User: The target is an SKP1 component POZ domain-containing protein from Mesangiospermae.

Target sequence: MLLILSKVIEYCKKHVVLPDGDSSSSSREELKAWDAEFMKTDQSTIFNLILAANFLNIKNLLDLGCQTVADMITENQWAFE

Starting nanobody, numbered sequentially: DVQLVESGGGLVQAGGSLRLSCAASGFTSGFTMEYWGRQAPGKGREWVSGITPVTGSTAYASSVKGRFTISRDNAKNTLYLQMNNLKPEDTALYYCVKLVLTYDEEEDEVEEFFYWGQGTQVTVSS

This is the structural model for those sequences.
Amino acid sequence: MLLILSKVIEYCKKHVVLPDGDSSSSSREELKAWDAEFMKTDQSTIFNLILAANFLNIKNLLDLGCQTVADMITENQWAFE
Amino acid sequence: DVQLVESGGGLVQAGGSLRLSCAASGFTSGFTMEYWGRQAPGKGREWVSGITPVTGSTAYASSVKGRFTISRDNAKNTLYLQMNNLKPEDTALYYCVKLVLTYDEEEDEVEEFFYWGQGTQVTVSS
Repeated sequence: MLLILSKVIEYCKKHVVLPDGDSSSSSREELKAWDAEFMKTDQSTIFNLILAANFLNIKNLLDLGCQTVADMITENQWAFE
Repeated sequence: DVQLVESGGGLVQAGGSLRLSCAASGFTSGFTMEYWGRQAPGKGREWVSGITPVTGSTAYASSVKGRFTISRDNAKNTLYLQMNNLKPEDTALYYCVKLVLTYDEEEDEVEEFFYWGQGTQVTVSS
């Protein structure tokens, strides 16, 4: 539980700072790469992040979590048997 | 218990359209995500599209983007996949998947439940 809250705070901190005067295209690509690395964790953590994001109304984290699950289904990483 | 039943598959010529349905029965409580997948003969499973009913957010595999549209009728508890401009490589058994996440207070943990339908065959002839 404490680890999940820590991860949620980490995500929020990264996404609170808006690029000021930056090239929006380059900064968005860097943020997307960060998101991808952030979601490289075990399945249990991903599910916990999804529920936490839903409870706290953090839509962008929720969307990220749901897309991560979709990607795992594509890669057959989830042995859904 | 939850059952998923797909329908709407069939034989269609290339360039044609089909609309798949996935009717869900049974009661679920918790956060849900819904997906369409497909499996071509002799190949592994492939994710096609997904929707998060709470937010309405949708996503598509690159191979179908612009041609397929996922949607949901909440009143009927039914998931749809509108498939346009079909190609022979879209030939597969199409199935829906529902993921339900619930918090178990007694175990202080998240439980995940996956439900799969039996699938509906889509065959696209050239």

All structures and binding effects discussed here are computed rather than measured. What does the binder edit E109→D do?

Model: E109, in CDR3, has no steady target contact. Shortening it is predicted to improve binding, so this variant becomes the parent sequence. D109 hydrogen-bonds to target S44 and N48, probably because the shorter side chain positions its carboxylate better.

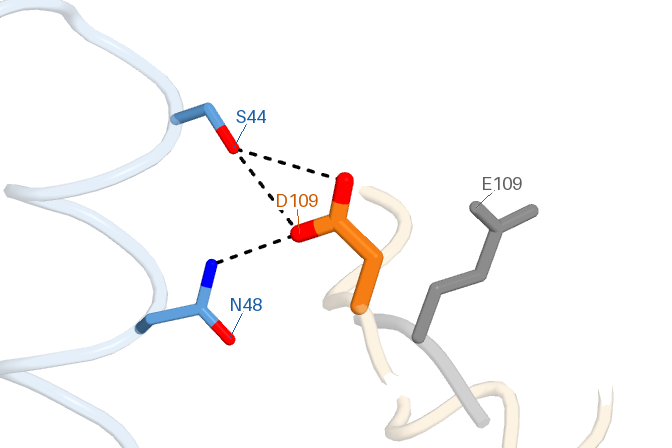
E109→D beside target S44 and N48, with the old side chain gray, the new one orange and target residues blue. These views use one predicted model apiece and draw its polar contacts as dashes; a bond that most other predictions lack is treated as absent in the text.

User: What about M33→K, S57→D, Y103→V and D109→W?

Model: M33 touches target I50 and C66, and Y103 target M1. S57 hydrogen-bonds to target K59 and D63, and D109 to target S44 and N48. The calculation strongly disfavors this variant and yields no reliable pose. Burying lysine or placing aspartate near target D63 may contribute.

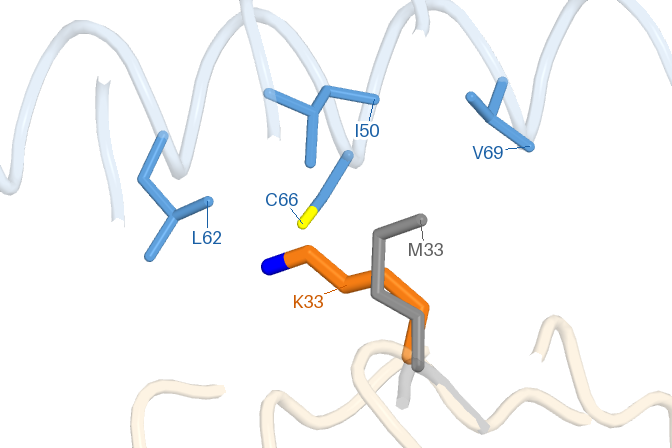
M33→K overlaid on the parent pose, near target I50, L62, C66 and V69.

User: And Y35→G with D108→G?

Model: Y35, in CDR1, lies against target V69, A70 and I73 and hydrogen-bonds to the C66 backbone, while D108 bonds to the backbone of target M1. The pair is predicted to weaken binding. G35 has no steady contact and G108 only grazes M1, suggesting that glycine removes useful interactions.

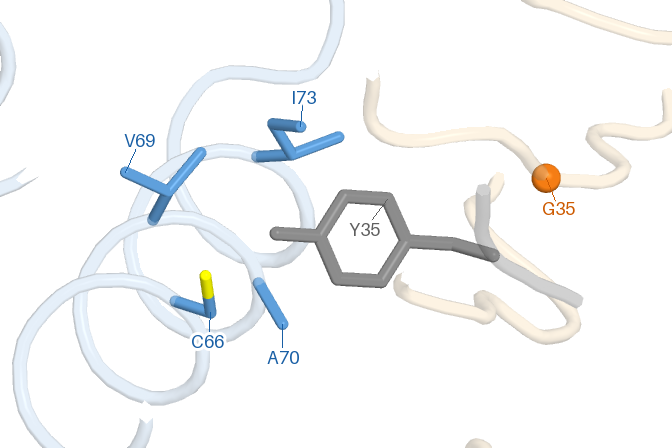
Y35→G beside target C66, V69, A70 and I73.

User: How do F31→Y, S57→L, D108→S and D109→S fare?

Model: F31, in CDR1, nestles among target I50, L51, N54 and L62, and the other three supply hydrogen bonds. This combination is computed to be highly unfavorable. No dependable pose emerges, so lost polar contacts are only a possible cause.

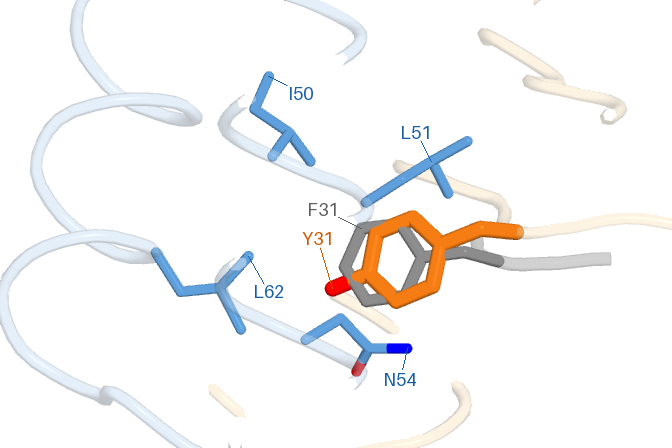
F31→Y among target I50, L51, N54 and L62.

User: What happens with L99→I and E112→H?

Model: Both CDR3 residues touch target F47, and L99 also reaches target V69. The variant is favored by the calculation and becomes the parent sequence. H112 stays against F47, while I99 merely brushes V69. These contacts do not explain the gain.

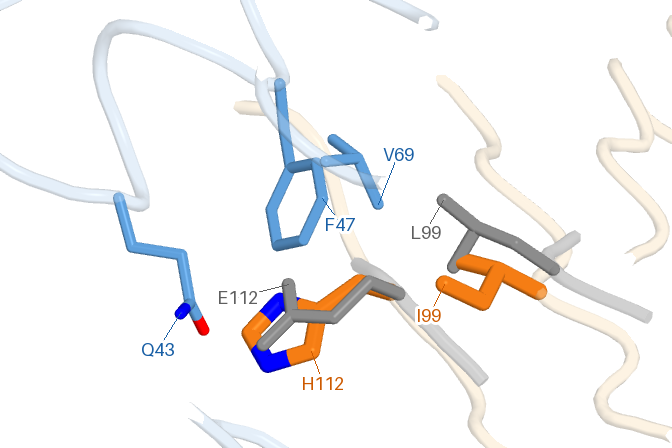
L99→I and E112→H near target Q43, F47 and V69.

User: And V110→F alone?

Model: V110 rests against target F47, N48 and L51. The edit is predicted to impair binding severely. F110 trades F47 for target M1, and binder D109 loses its bond to N48. The ring is probably too bulky here.

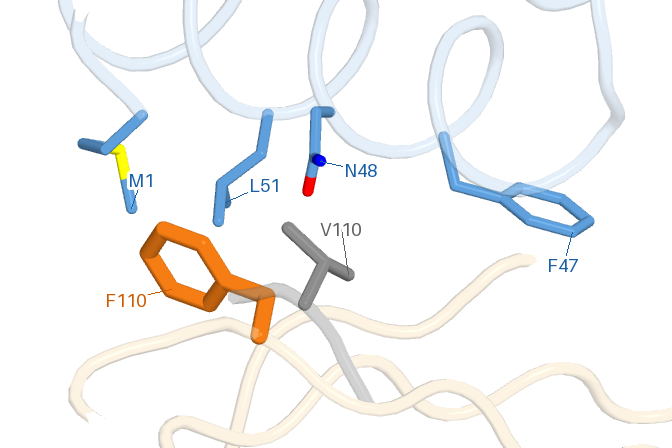
V110→F beside target M1, F47, N48 and L51.

User: What about F31→S with F114→M?

Model: F31 contacts target I50, L51, N54, L62 and C66, while F114, in CDR3, meets target F47, A79 and F80. The pair is predicted to be damaging. S31 only skims L51 and N54, and M114 shifts to target I73 and W78. Losing either ring's packing could be responsible.

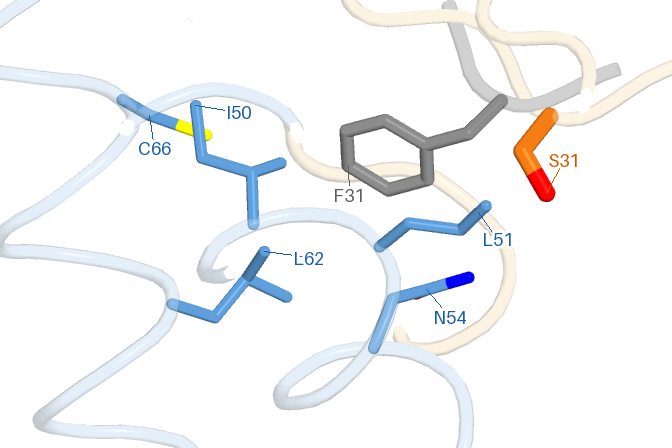
F31→S among target I50, L51, N54, L62 and C66.

User: How about L101→Y and F114→T?

Model: L101 sits on target F47, I50 and L51, and F114 on target F47, A79 and F80. Binding is predicted to weaken sharply. There is no trustworthy pose, but tyrosine may crowd the hydrophobic patch while threonine covers too little.

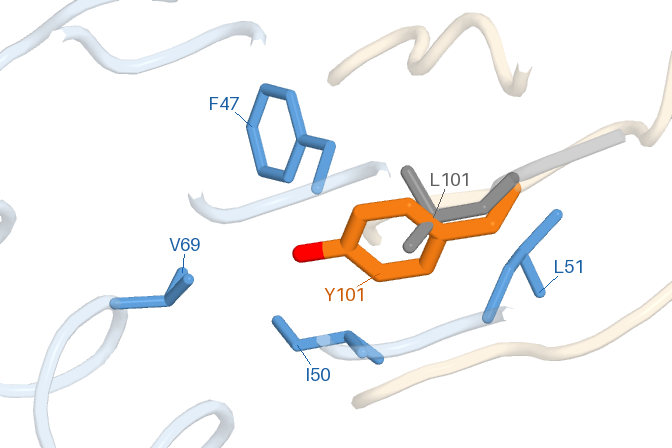
L101→Y overlaid on the parent pose, near target F47, I50, L51 and V69.

User: What if D108→W accompanies V110→F?

Model: D108 now only grazes target M1, while V110 contacts target F47, N48 and L51. This variant is strongly disfavored by the calculation. W108 finds no steady partner, F110 keeps only L51, and binder L101 loses target I50, again suggesting crowding at 110.

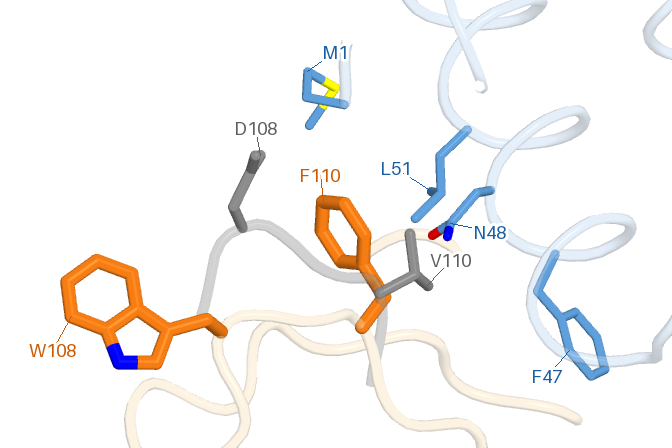
V110→F and D108→W near target M1, F47, N48 and L51.

User: And M33→Y with T102→V?

Model: M33, in CDR1, touches target I50 and C66, and T102 brushes target L51. The pair is predicted to be advantageous and joins the parent sequence. Y33 keeps C66, V102 remains peripheral, and binder F114 gains target V69. Neighboring packing may improve, though neither edit can be credited alone.

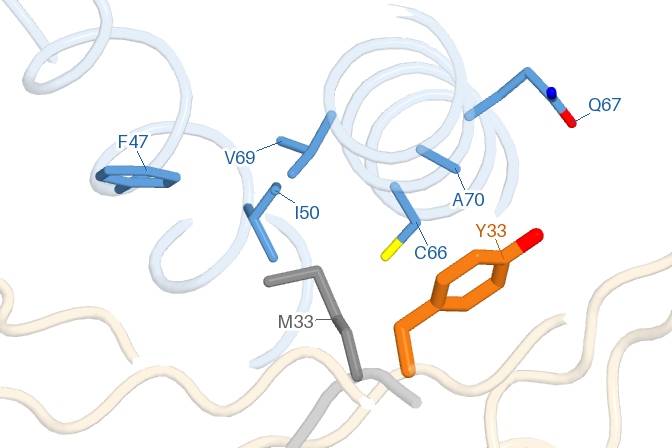
M33→Y near target F47, I50, C66, Q67, V69 and A70.

User: What do F31→I and D108→Y do?

Model: F31 spans target I50, L51, N54, L62 and C66, and D108 lightly touches target M1. The result is computed to be very unfavorable. Y108 lies against M1, but I31 misses L62 and C66, perhaps lacking the ring's reach.

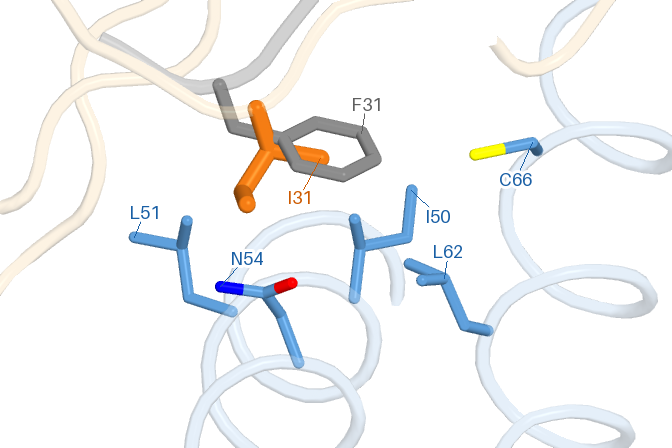
F31→I among target I50, L51, N54, L62 and C66.

User: How does Y35→L with S57→W fare?

Model: Y35 now touches target A70 and hydrogen-bonds to its backbone and to target T74. S57, in CDR2, bonds to target D63. These edits are predicted to impair binding greatly. L35 touches target I73 instead, W57 keeps the D63 bond and adds target C66, and binder F31 loses C66. Lost tyrosine bonds or tryptophan's bulk could be the cause.

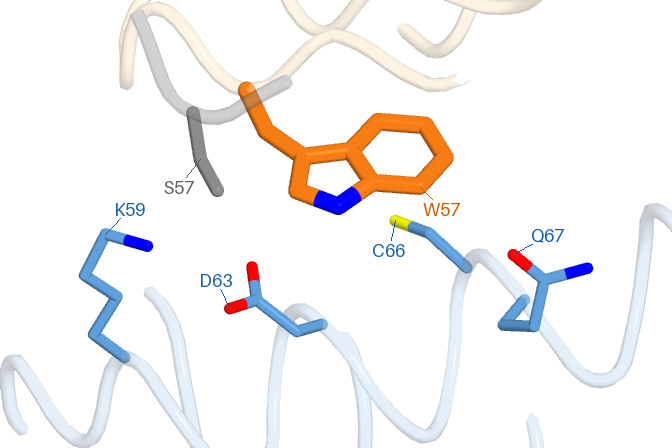
S57→W beside target K59, D63, C66 and Q67.

User: What about T52→V, V54→S, V110→A and F114→Y?

Model: In CDR2, T52 grazes target L62, D63 and C66, and V54 target N54. V110 contacts target F47, N48 and L51, and F114 target F47, V69, I73, W78 and F80. The set is predicted to strengthen binding and enters the parent sequence. V52 settles against C66, while S54 stays marginal. A110 keeps valine's contacts and adds a backbone hydrogen bond to N48, and Y114 retains F47 and F80 while bonding to W78. The new bonds may help, but no edit is isolated.

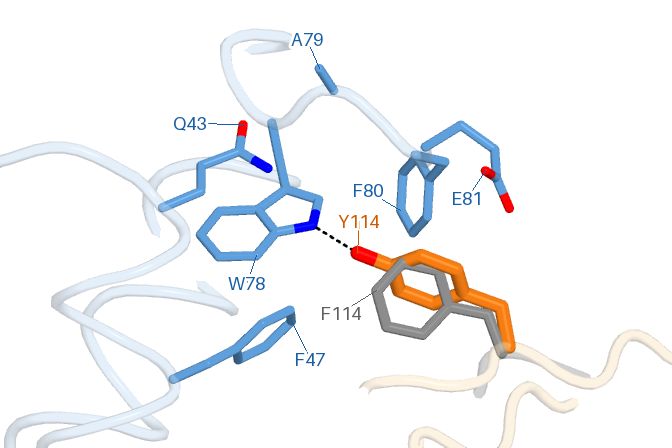
F114→Y with the old binder overlaid on the new pose, near target F47, W78, A79 and F80.

User: And Y35→M alone?

Model: Y35 now leans on target I73. The calculation disfavors the edit. M35 touches target A70 and I73, but binder S57 loses target K59, and binder Y114 loses target W78 and F80. Tyrosine may help seat the wider interface.

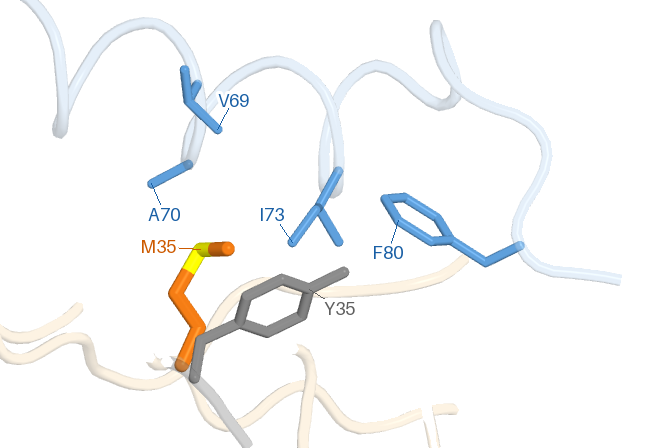
Y35→M near target V69, A70, I73 and F80.

User: What follows from A110→S and Y114→E?

Model: A110 meets target F47, N48 and L51, and Y114 target F47, W78 and F80. The pair is predicted to be severely damaging. S110 bonds to N48, and E114 bonds to W78 and touches F80, but both leave F47. Hydrogen bonds apparently cannot replace that hydrophobic cover.

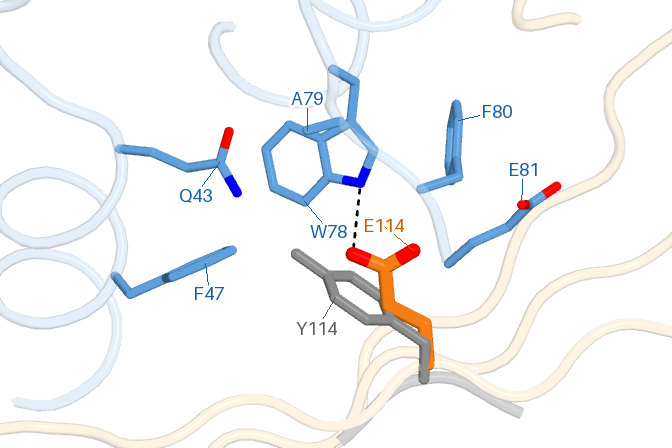
Y114→E near target F47, W78, A79 and F80.

User: How about F31→L with D108→N?

Model: F31 contacts target I50, N54, L62 and C66, while D108 touches target M1 and bonds to its backbone. Predicted binding weakens greatly. L31 reaches only target I50, L51 and N54, and N108 scarcely meets M1. Either loss could matter.

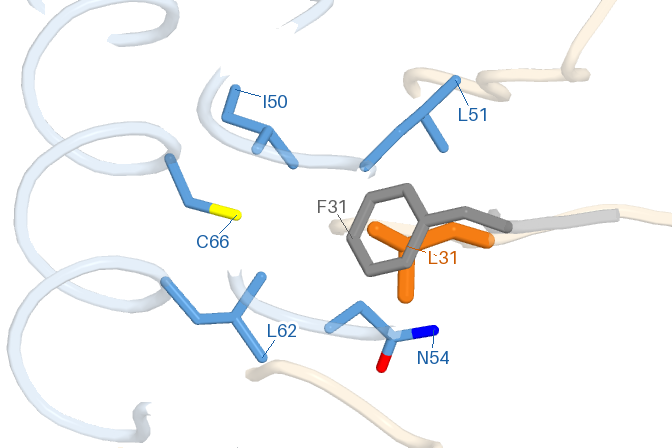
F31→L among target I50, L51, N54, L62 and C66.

User: And Y103→M, D108→G, D109→E and Y114→F?

Model: Y103 and D108 contact target M1, D109 bonds to target S44 and N48, and Y114 meets target F47, W78 and F80. This variant is computed to be unfavorable. M103 moves to target L51, G108 disengages, E109 keeps only S44, and F114 touches W78 without bonding. The lost hydrogen bonds plausibly contribute.

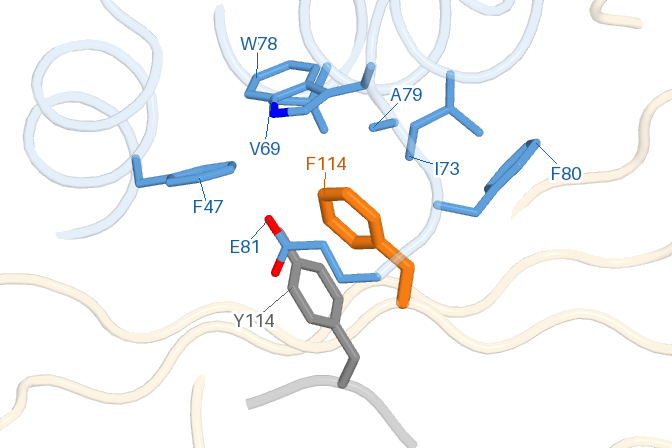
Y114→F near target F47, V69, I73, W78 and F80.

User: What about Y33→N with L101→F?

Model: Y33 touches target C66, and L101 target F47, I50 and L51. The calculation heavily disfavors the pair. Those contacts persist and F101 adds target V69, but binder I99 loses F47 and binder D108 its bond to target M1. The larger ring may displace CDR3, or asparagine may suit its nonpolar surroundings poorly.

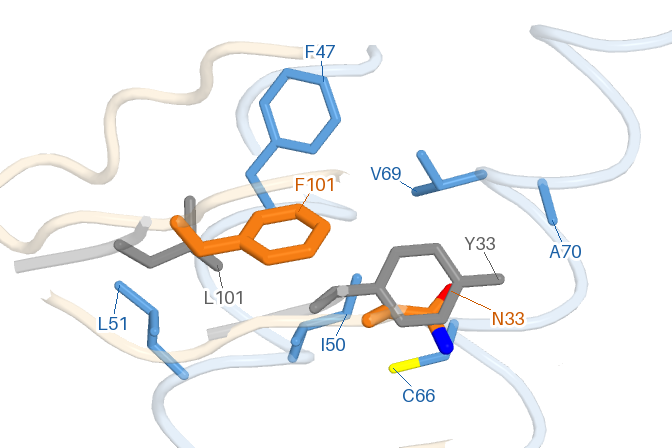
L101→F and Y33→N near target F47, I50, L51, C66, V69 and A70.

User: Which design is best overall?

Model: The parent sequence carrying M33→Y, T52→V, V54→S, L99→I, T102→V, E109→D, V110→A, E112→H and F114→Y, which is predicted to bind far better than the starting nanobody.

Its sequence: DVQLVESGGGLVQAGGSLRLSCAASGFTSGFTYEYWGRQAPGKGREWVSGIVPSTGSTAYASSVKGRFTISRDNAKNTLYLQMNNLKPEDTALYYCVKIVLVYDEEEDDAEHFYYWGQGTQVTVSS

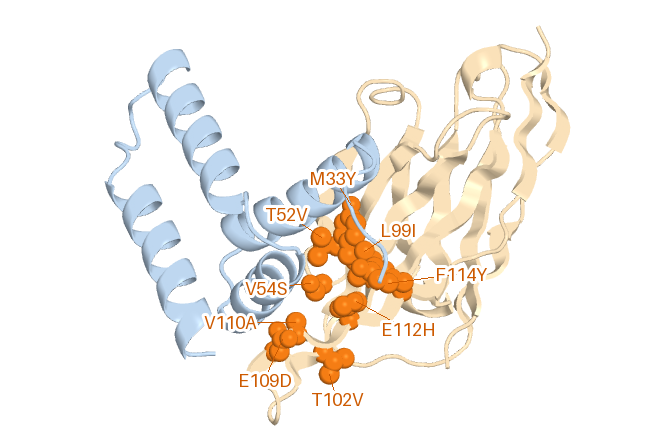
The final complex, with the target pale blue, the binder pale orange and side chains that differ from the start as orange spheres.

User: What does this target want from a binder?

Model: The predictions favor hydrophobic cover of its helices, edged with hydrogen bonds. Binder I99, L101, A110, H112 and Y114 surround target F47. Binder F31 bridges target I50, L62 and C66, binder Y33 and V52 also meet C66, and binder Y35 rests on target I73. At the edges, short polar side chains are favored: S57 for target K59 and D63, D108 for target M1, and D109 for target S44 and N48. Tyrosine at 114 combines packing with a bond to target W78.

Single edits support aspartate at 109, keeping tyrosine at 35 and avoiding phenylalanine at 110. Less certainly, because the edits come in groups, the predictions also argue against replacing F31 or S57, enlarging L101, or giving up the aromatic ring at 114.